Side-chain swaps in a nanobody against RsfS

The target is ribosomal silencing factor RsfS from Bacillota: MLTPREIADTAVKTLDAKQAKDIKLLHTTDLTVLADYFIICTATSSTHVKTLTDEVDKALSELGEPPLRREGYRGGGWILLDFGCVIVHIFQQDMREFYNLEHLWSDAEEISLSALPGPTA

The starting nanobody, numbered sequentially along its chain: DVQLVESGGGLVQPGGSLRLSCAASGRTFSNNGMGWFRQAPGKAREFVVAIGNDGHTADAVSLEGRFTISRDNAKNTVYLQINSLRPEDTAVYYCASGRRLPPGLLYDEGSYDYWGQGTLVTVSS

Folding the sequences together gives this model.
């Protein structure tokens, strides 16, 4: 059983390993009851959105933390995975700009990814 | 100002399929997110599936993809297709409508302003 931070770190590491771009990790515990962490990243294609989604699902499911809910478009421009305490958003660039979720959470603390194991481009 | 009327509930056999309909009245149907929730006897109401005004969908992973939502804005109607019915699917199914449903909130019943009266689905054991 992983802590909320361990779930979030696993998701970020998986996304980074699969070449997600512009990954942001937001600490939201004091701002909303929806989650402790939000993760937002950019994929380069609809196929890449699906790959990132499948890999995060797989990584956390193998650790006993499968997603509870999924949300997104059938065409693949955006997918959300809800792990309860951690919510992961995977967008193509135009959808990320359209929804602009960073603005919604502008008061959230952004956690520096340079402190996490394995931050490679 | 949205009124929602569910139909299509009834008695079905395990392994069967059923389609529920929710007819909406009101000017804001195409601008609203629409969702299906259910409440089994003695249990809390739970999220099943939803669709946003832009066509994105949300579903509960535990339901294994057996529940599919679609909407027809020309008919002001949302549908719930239920496949591979199981006895645990026995519940009252509610249609709900909400305005301002940002990504990640389609599952949250507190985000829905209008609710139908519900339609009972009974799956014989």
């Amino acid at each position: 059983m992983l802590t909320p931070r361990e779930i979030a770190d696993t998701a970020v590491k998986t996304l980074d390993a699969k070449q997600a771009k512009d990954i942001k990790l937001l600490h939201t515990t004091d701002l909303t009851v929806l989650a402790d962490y939000f993760i937002i990243c950019t994929a380069t294609s609809s196929t890449h959105v699906k790959t990132l989604t499948d890999e995060v699902d797989k990584a956390l499911s193998e650790l006993g933390e499968p997603p509870l809910r999924r949300e997104g478009y059938r065409g693949g421009g955006w997918i959300l995975l809800d792990f309860g305490c951690v919510i992961v958003h995977i967008f193509q660039q135009d959808m990320r700009e359209f929804y602009n979720l960073e603005h919604l959470w502008s008061d959230a603390e952004e956690i520096s990814l340079s402190a996490l194991p394995g931050p490679t481009a | 100002d949205v009124q929602l009327v569910e139909s299509g509930g009834g008695l079905v056999q395990p392994g069967g399929s059923l389609r529920l309909s929710c007819a909406a009245s009101g000017r804001t149907f195409s601008n609203n997110g629409m969702g299906w929730f259910r409440q089994a006897p003695g249990k809390a109401r739970e999220f099943v599936v939803a669709i946003g005004n832009d066509g994105h969908t949300a579903d509960a992973v535990s339901l294994e993809g057996r529940f599919t939502i679609s909407r027809d804005n020309a008919k002001n109607t949302v549908y719930l297709q239920i496949n591979s019915l199981r006895p645990e699917d026995t519940a009252v199914y509610y249609c709900a409508s909400g305005r301002r449903l940002p990504p990640g909130l389609l599952y949250d019943e507190g985000s829905y302003d209008y609710w139908g009266q519900g339609t009972l689905v009974t799956v014989s054991s």

All structures and outcomes here come from a computer model, and none has been tested experimentally.

1. Q: What do Asp54→Gly and Thr57→Ile, both in the binder's CDR2, do to the starting design?

A: The variant is inferior by the score, so the start remains the current lead. Asp54 hydrogen-bonds to target Tyr73 and Tyr99, and Thr57 pairs backbone to backbone with target Gly72. The variant has no reliable pose. Glycine cannot supply aspartate's side-chain bonds, which may matter, though either swap could be responsible.

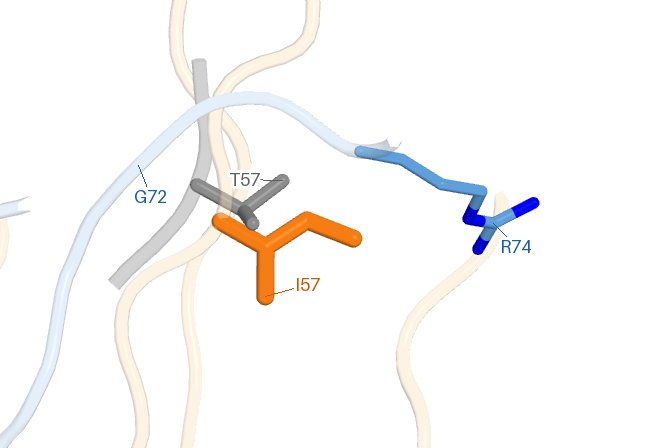
Thr57→Ile near target Gly72 and Arg74, with the old side chain gray, the new one orange and target residues blue. Each close-up shows one of several predicted models, with close polar atoms joined by dashes; the discussion ignores those that don't recur across predictions.

2. Q: How does the binder fare with Asp59→Glu in CDR2 and Pro102→Lys in CDR3?

A: It is predicted to bind more tightly and becomes the current lead. Glu59 keeps the backbone hydrogen bond to target Arg70 and adds a salt bridge with it, plausibly because the longer acid reaches further. Position 102 only grazes target Glu71 before and after, while binder Pro103 loses contact with target Leu101. The salt bridge is an appealing explanation, but it is not tested alone.

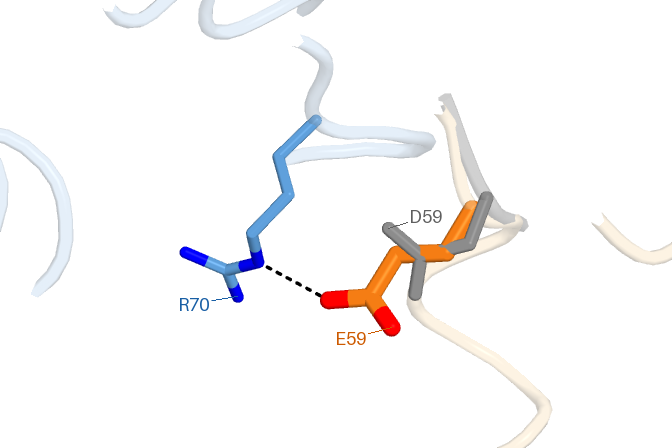
Asp59→Glu beside target Arg70.

3. Q: What follows from Asp54→Pro in CDR2 with Leu106→His in CDR3?

A: Predicted binding is much weaker. In the lead, Asp54 bonds to both target tyrosines and rests against Tyr73, while Leu106 lies against target Glu71. The model cannot place the variant with confidence. Proline removes the acid and restricts the backbone, and histidine puts a polar ring where a hydrocarbon sat, so both are suspects.

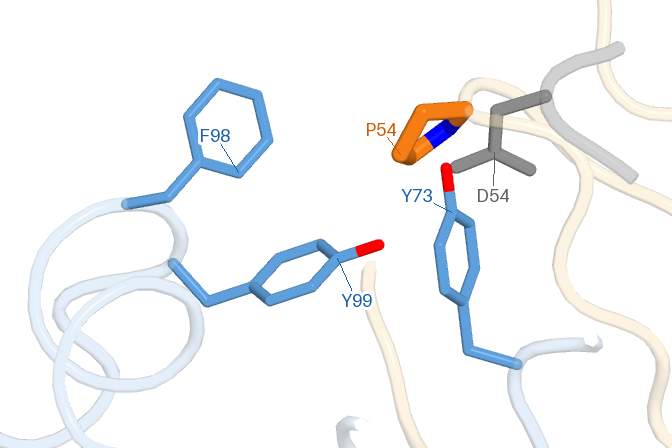
Asp54→Pro with target Tyr73, Phe98 and Tyr99.

4. Q: What about Gly104→Ser alone, in CDR3?

A: The score is essentially unchanged, and the swap is not kept. Serine preserves glycine's hydrogen bond to target Glu71, as a bond made by the backbone can survive a new side chain. Binder Tyr107 gains a hydrogen bond and packing with target Asp82, yet these bring no overall benefit.

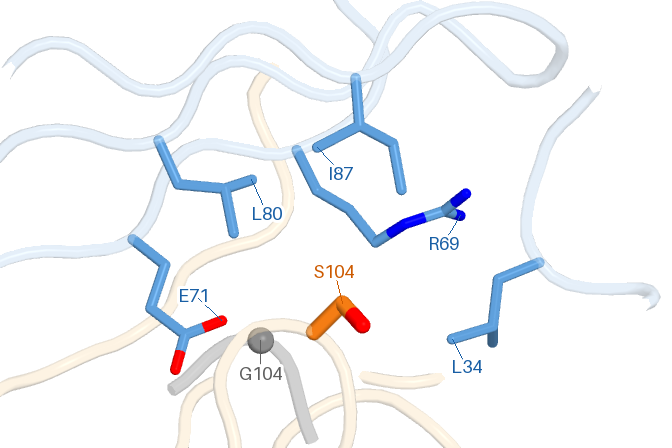
Gly104→Ser with target Leu34, Arg69, Glu71, Leu80 and Ile87.

5. Q: How does Ala58→His in CDR2 compare with the current lead?

A: By the score, it is far inferior. Ala58 sits against target Glu71, between binder residues 57 and 59, whose backbones bond to the target's strand. With histidine, no dependable pose emerges. A ring probably needs more room than this close pairing leaves.

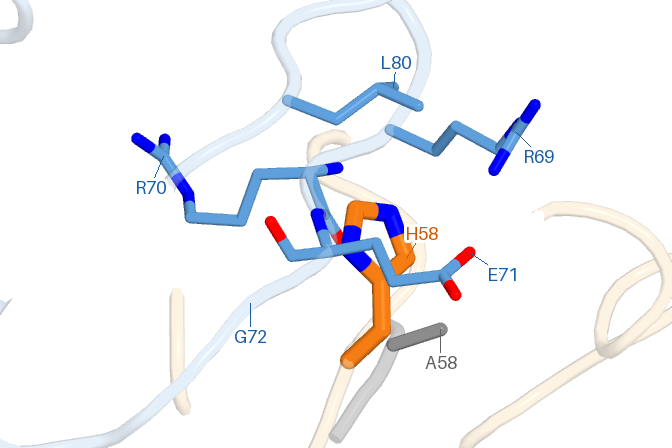
Ala58→His overlaid on the earlier design's pose, near target Arg69 to Gly72 and Leu80.

6. Q: What happens with Arg100→Lys and Pro103→His, both in CDR3?

A: This variant is superior by the score and takes over as the current lead. Position 100 has no lasting target contact with either residue. Pro103 lay against target Trp78, whereas His103 meets the helical target residue Leu104. The backbone hydrogen bond to target Glu71 passes from binder Gly104 to Leu106, and binder Tyr107 gains packing on target Leu80 and Asp82. Removing a rigid proline may let the loop resettle, although the two swaps cannot be separated.

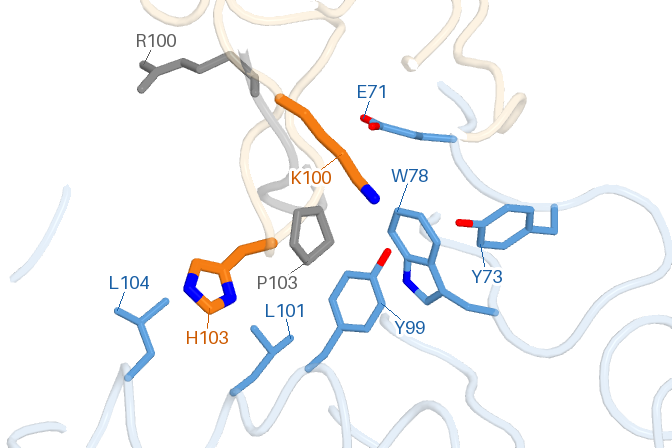
Pro103→His and Arg100→Lys, with target residues including Trp78, Tyr99 and Leu104.

7. Q: What is the effect of Leu106→Phe and Asp108→Phe in CDR3?

A: The variant is expected to bind much more weakly. Leu106 both packs against target Glu71 and bonds to it through the backbone, while Asp108 only brushes target Leu34. The variant's placement is uncertain. A bulky ring at 106 might disturb that close fit, but losing the charge at 108 could also contribute.

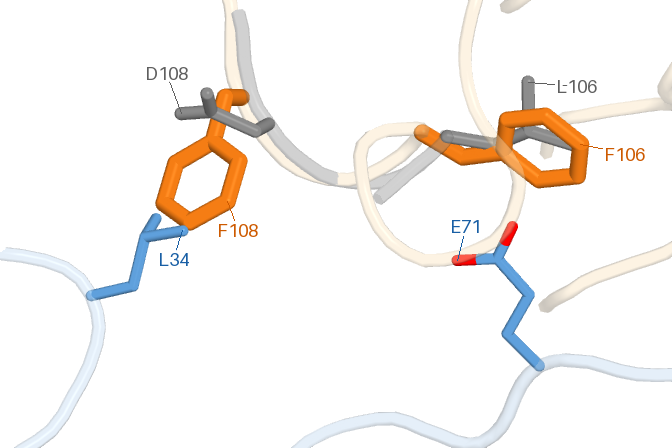
Asp108→Phe and Leu106→Phe set on the earlier design's pose, with target Leu34 and Glu71.

8. Q: And Ala58→Arg in CDR2 together with Leu106→His in CDR3?

A: The pair is far inferior by the score. Both original residues touch target Glu71, and the variant finds no convincing pose. Arginine might seem a natural partner for a glutamate, but an opposite charge is of little use if the side chain cannot fit. Crowding is plausible, with the blame unresolved between the swaps.

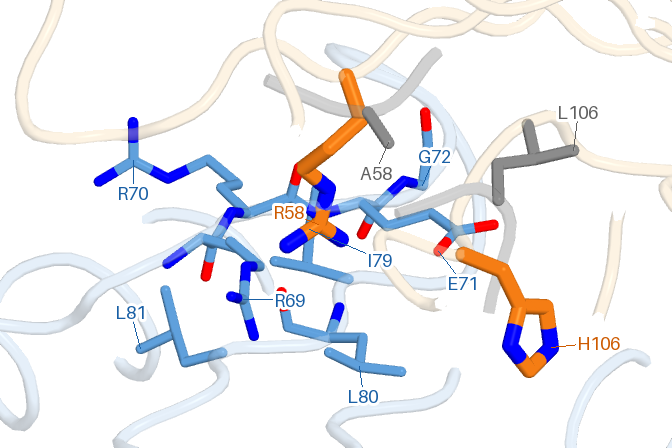
Ala58→Arg and Leu106→His overlaid on the earlier design's pose, near target Arg69 to Gly72 and Ile79 to Leu81.

9. Q: What does Ala58→Tyr do by itself in CDR2?

A: The prediction is for much weaker binding. Alanine's snug contact with target Glu71 gives way to a complex the model cannot settle. Two different rings have now been costly here as single swaps, which suggests that size is the obstacle.

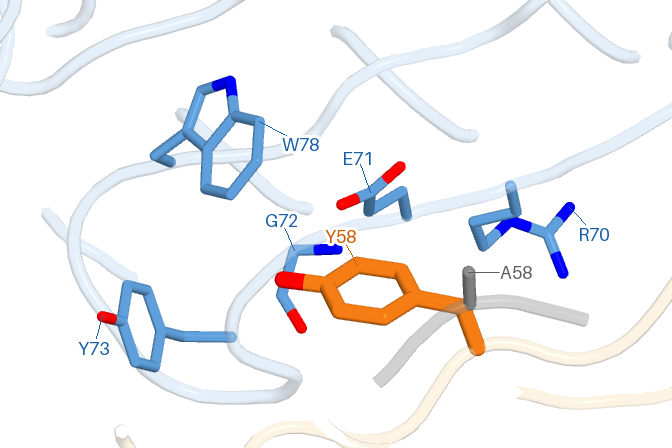
Ala58→Tyr set on the earlier design's pose, with target Arg70 to Tyr73 and Trp78.

10. Q: Where does Gly104→Gln in CDR3 leave the design?

A: It is predicted to bind more tightly, and the variant is the new current lead. Gly104 only skims target Glu71 and Trp78, and Gln104 only skims Glu71. The gain belongs to this swap, but the contacts do not explain it. One possibility is that replacing flexible glycine steadies the loop, though serine made no difference in an earlier lead.

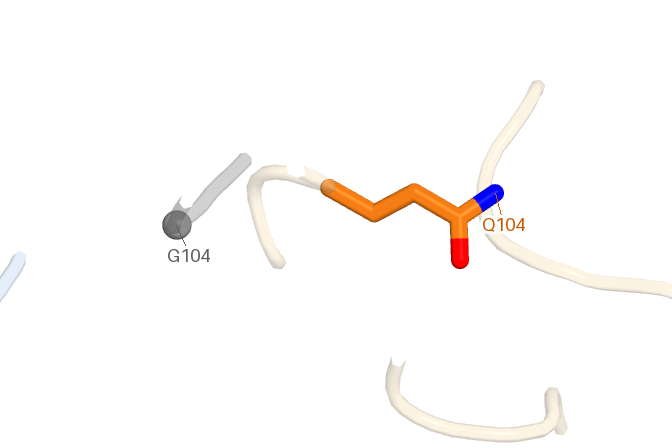
Gly104→Gln, with the old binder laid onto the new pose and no target residue near enough to draw.

11. Q: How do Leu106→Phe and Tyr107→Phe in CDR3 work out?

A: Together they are far inferior by the score. In the lead, Leu106 holds target Glu71, and Tyr107 lies across the target's strand residues Arg69, Leu80 and Asp82. No trustworthy pose remains. Tyr107 loses only its hydroxyl, while Phe106 recurs from variant 7, so added bulk at 106 is a reasonable but unproven cause.

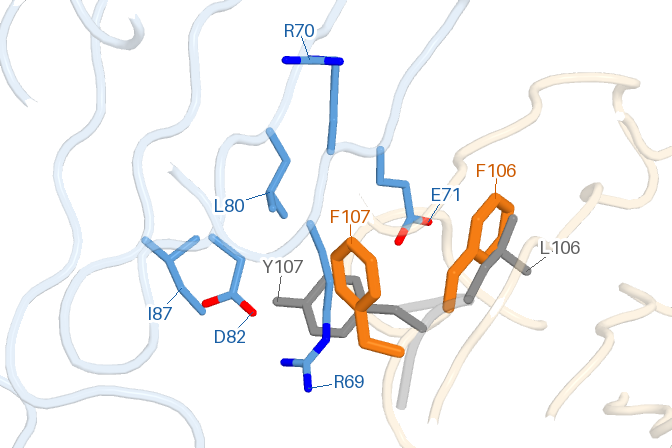
Tyr107→Phe and Leu106→Phe overlaid on the earlier design's pose, with target residues including Arg69, Glu71, Leu80 and Asp82.

12. Q: What comes of Tyr107→Val alone in CDR3?

A: Binding is predicted to be much weaker, and the pose becomes uncertain. Tyrosine offers a broad ring and a polar tip to the mixed surface of target Arg69, Leu80 and Asp82. Short, branched valine probably cannot span that patch.

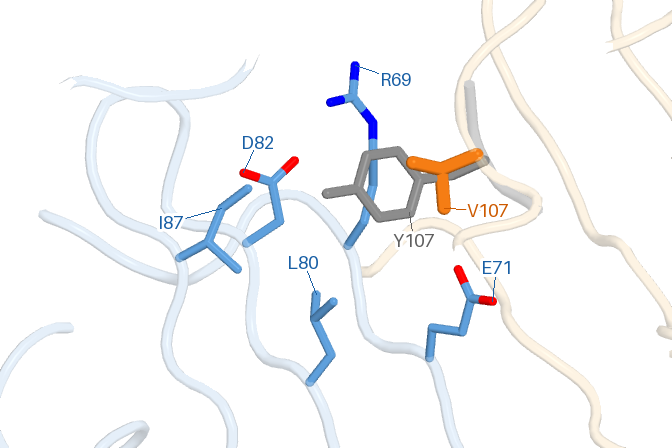
Tyr107→Val set on the earlier design's pose, with target residues including Arg69, Leu80 and Asp82.

13. Q: What if CDR3 takes Lys102→Pro, restoring the starting residue, along with Leu106→His?

A: The result is far inferior by the score. In the current lead, Lys102 hydrogen-bonds to the backbone of target Phe98 and lies against Phe98 and Tyr99 in a helix. Proline cannot donate such a bond, and histidine may upset Leu106's fit on target Glu71. The variant lacks a reliable pose, as does every variant with His106, so the proline's share is unclear.

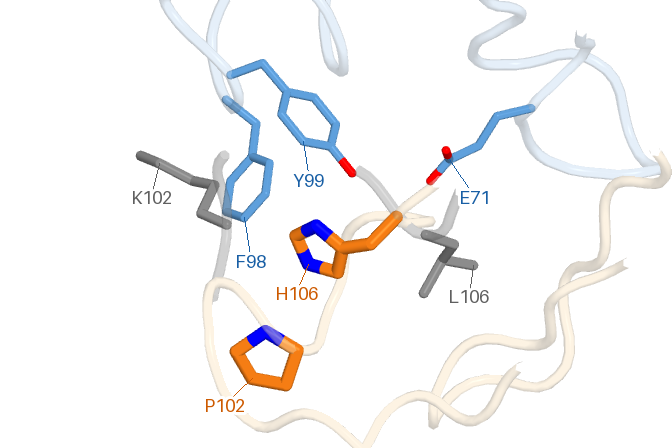
Lys102→Pro and Leu106→His overlaid on the earlier design's pose, with target Glu71, Phe98 and Tyr99.

14. Q: How does the binder respond to Asp54→His in CDR2 and Leu105→His in CDR3?

A: Its modelled binding is much weaker. In the lead, Asp54 bonds to and rests on target Tyr73, and Leu105 makes a hydrophobic contact with target Leu80. The variant cannot be placed reliably. Histidine matches neither the small acid nor the greasy leucine, so either loss could matter.

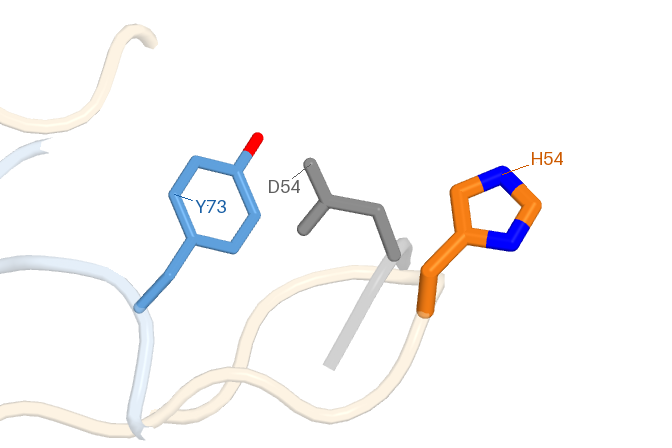
Asp54→His set on the earlier design's pose, beside target Tyr73.

15. Q: What about two arginines in CDR3, Leu105→Arg and Tyr107→Arg?

A: The score marks this variant as far inferior. Both original residues cover target Leu80, and Tyr107 also meets target Arg69 and Asp82. No firm pose is found. Arginine could in principle pair with Asp82, but two positive charges beside Leu80 and Arg69 probably suit the patch poorly.

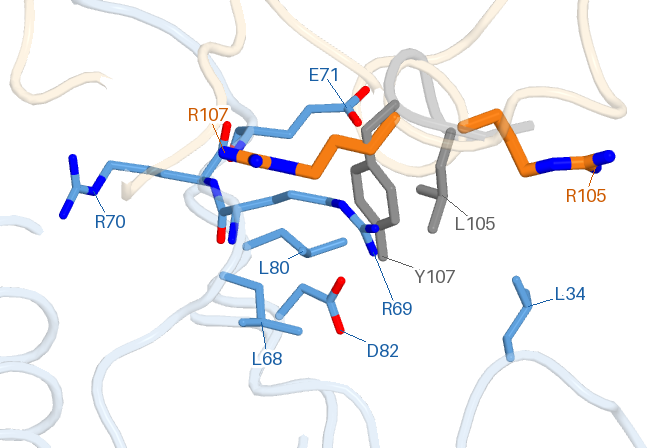
Leu105→Arg and Tyr107→Arg overlaid on the earlier design's pose, with target residues including Arg69, Leu80 and Asp82.

16. Q: What do His56→Asn and Ala58→Asp do in CDR2?

A: Much weaker binding is predicted, with no settled pose. His56 hydrogen-bonds to target Glu71 and nestles against Glu71, Gly72, Tyr73 and Trp78. Asparagine can form hydrogen bonds but lacks the ring's surface. Aspartate at 58 is larger than alanine and brings a like charge toward target Glu71. Either could account for the drop.

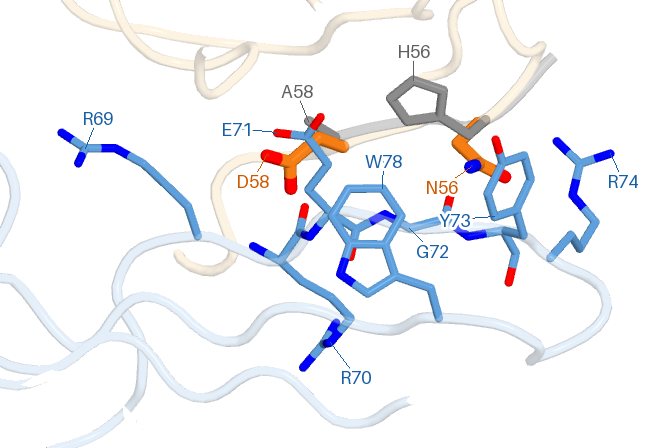
His56→Asn and Ala58→Asp set on the earlier design's pose, near target Arg69 to Arg74 and Trp78.

17. Q: What is the outcome of Asp54→Glu in CDR2 with His103→Leu in CDR3?

A: This variant is far inferior by the score, and its placement is unreliable. In the lead, Asp54 bonds to target Tyr73, while His103 bonds to the backbone of target Tyr99 and touches target Leu104. Glutamate keeps the charge but changes the reach, and leucine's side chain cannot hydrogen-bond. Their separate effects are unknown.

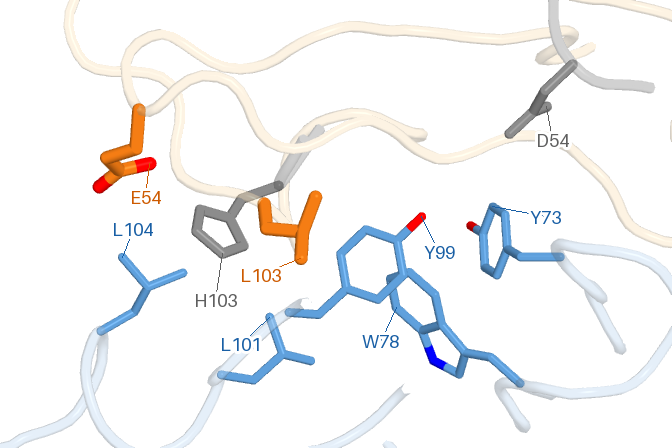
His103→Leu and Asp54→Glu, with target Tyr73, Trp78, Tyr99, Leu101 and Leu104.

The best design overall is variant 10, which carries Asp59→Glu, Arg100→Lys, Pro102→Lys, Pro103→His and Gly104→Gln. It is far superior to the start by the score, and its predicted interface is moderately confident.

Its sequence is: DVQLVESGGGLVQPGGSLRLSCAASGRTFSNNGMGWFRQAPGKAREFVVAIGNDGHTAEAVSLEGRFTISRDNAKNTVYLQINSLRPEDTAVYYCASGRKLKHQLLYDEGSYDYWGQGTLVTVSS

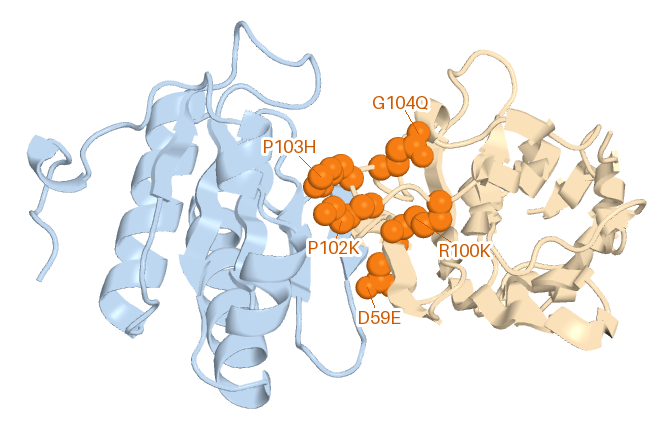
The whole final complex, with the target pale blue, the binder pale orange and side chains that differ from the start as orange spheres.

What does this target want from a binder? The predictions favor backbone pairing of binder Thr57, Glu59 and framework Val61 with target Gly72, Arg70 and Leu68, with framework Phe47 against target Arg69. In CDR2, they favor tiny alanine at 58, an acid long enough to reach target Arg70 at 59, and retaining Asp54 and His56 around target Tyr73 and Glu71.

In CDR3, the favored design has hydrogen-bond donors, Lys102 and His103, facing the target's backbone at Phe98 and Tyr99. It has glutamine at 104, leucines at 105 and 106 against target Leu80 and Glu71, and a broad tyrosine at 107.

The predictions argue most directly against rings at binder position 58 and shrinking Tyr107 to valine. Replacing Asp54, His56, Leu105 or Leu106 also looks risky, though that evidence comes only from paired swaps.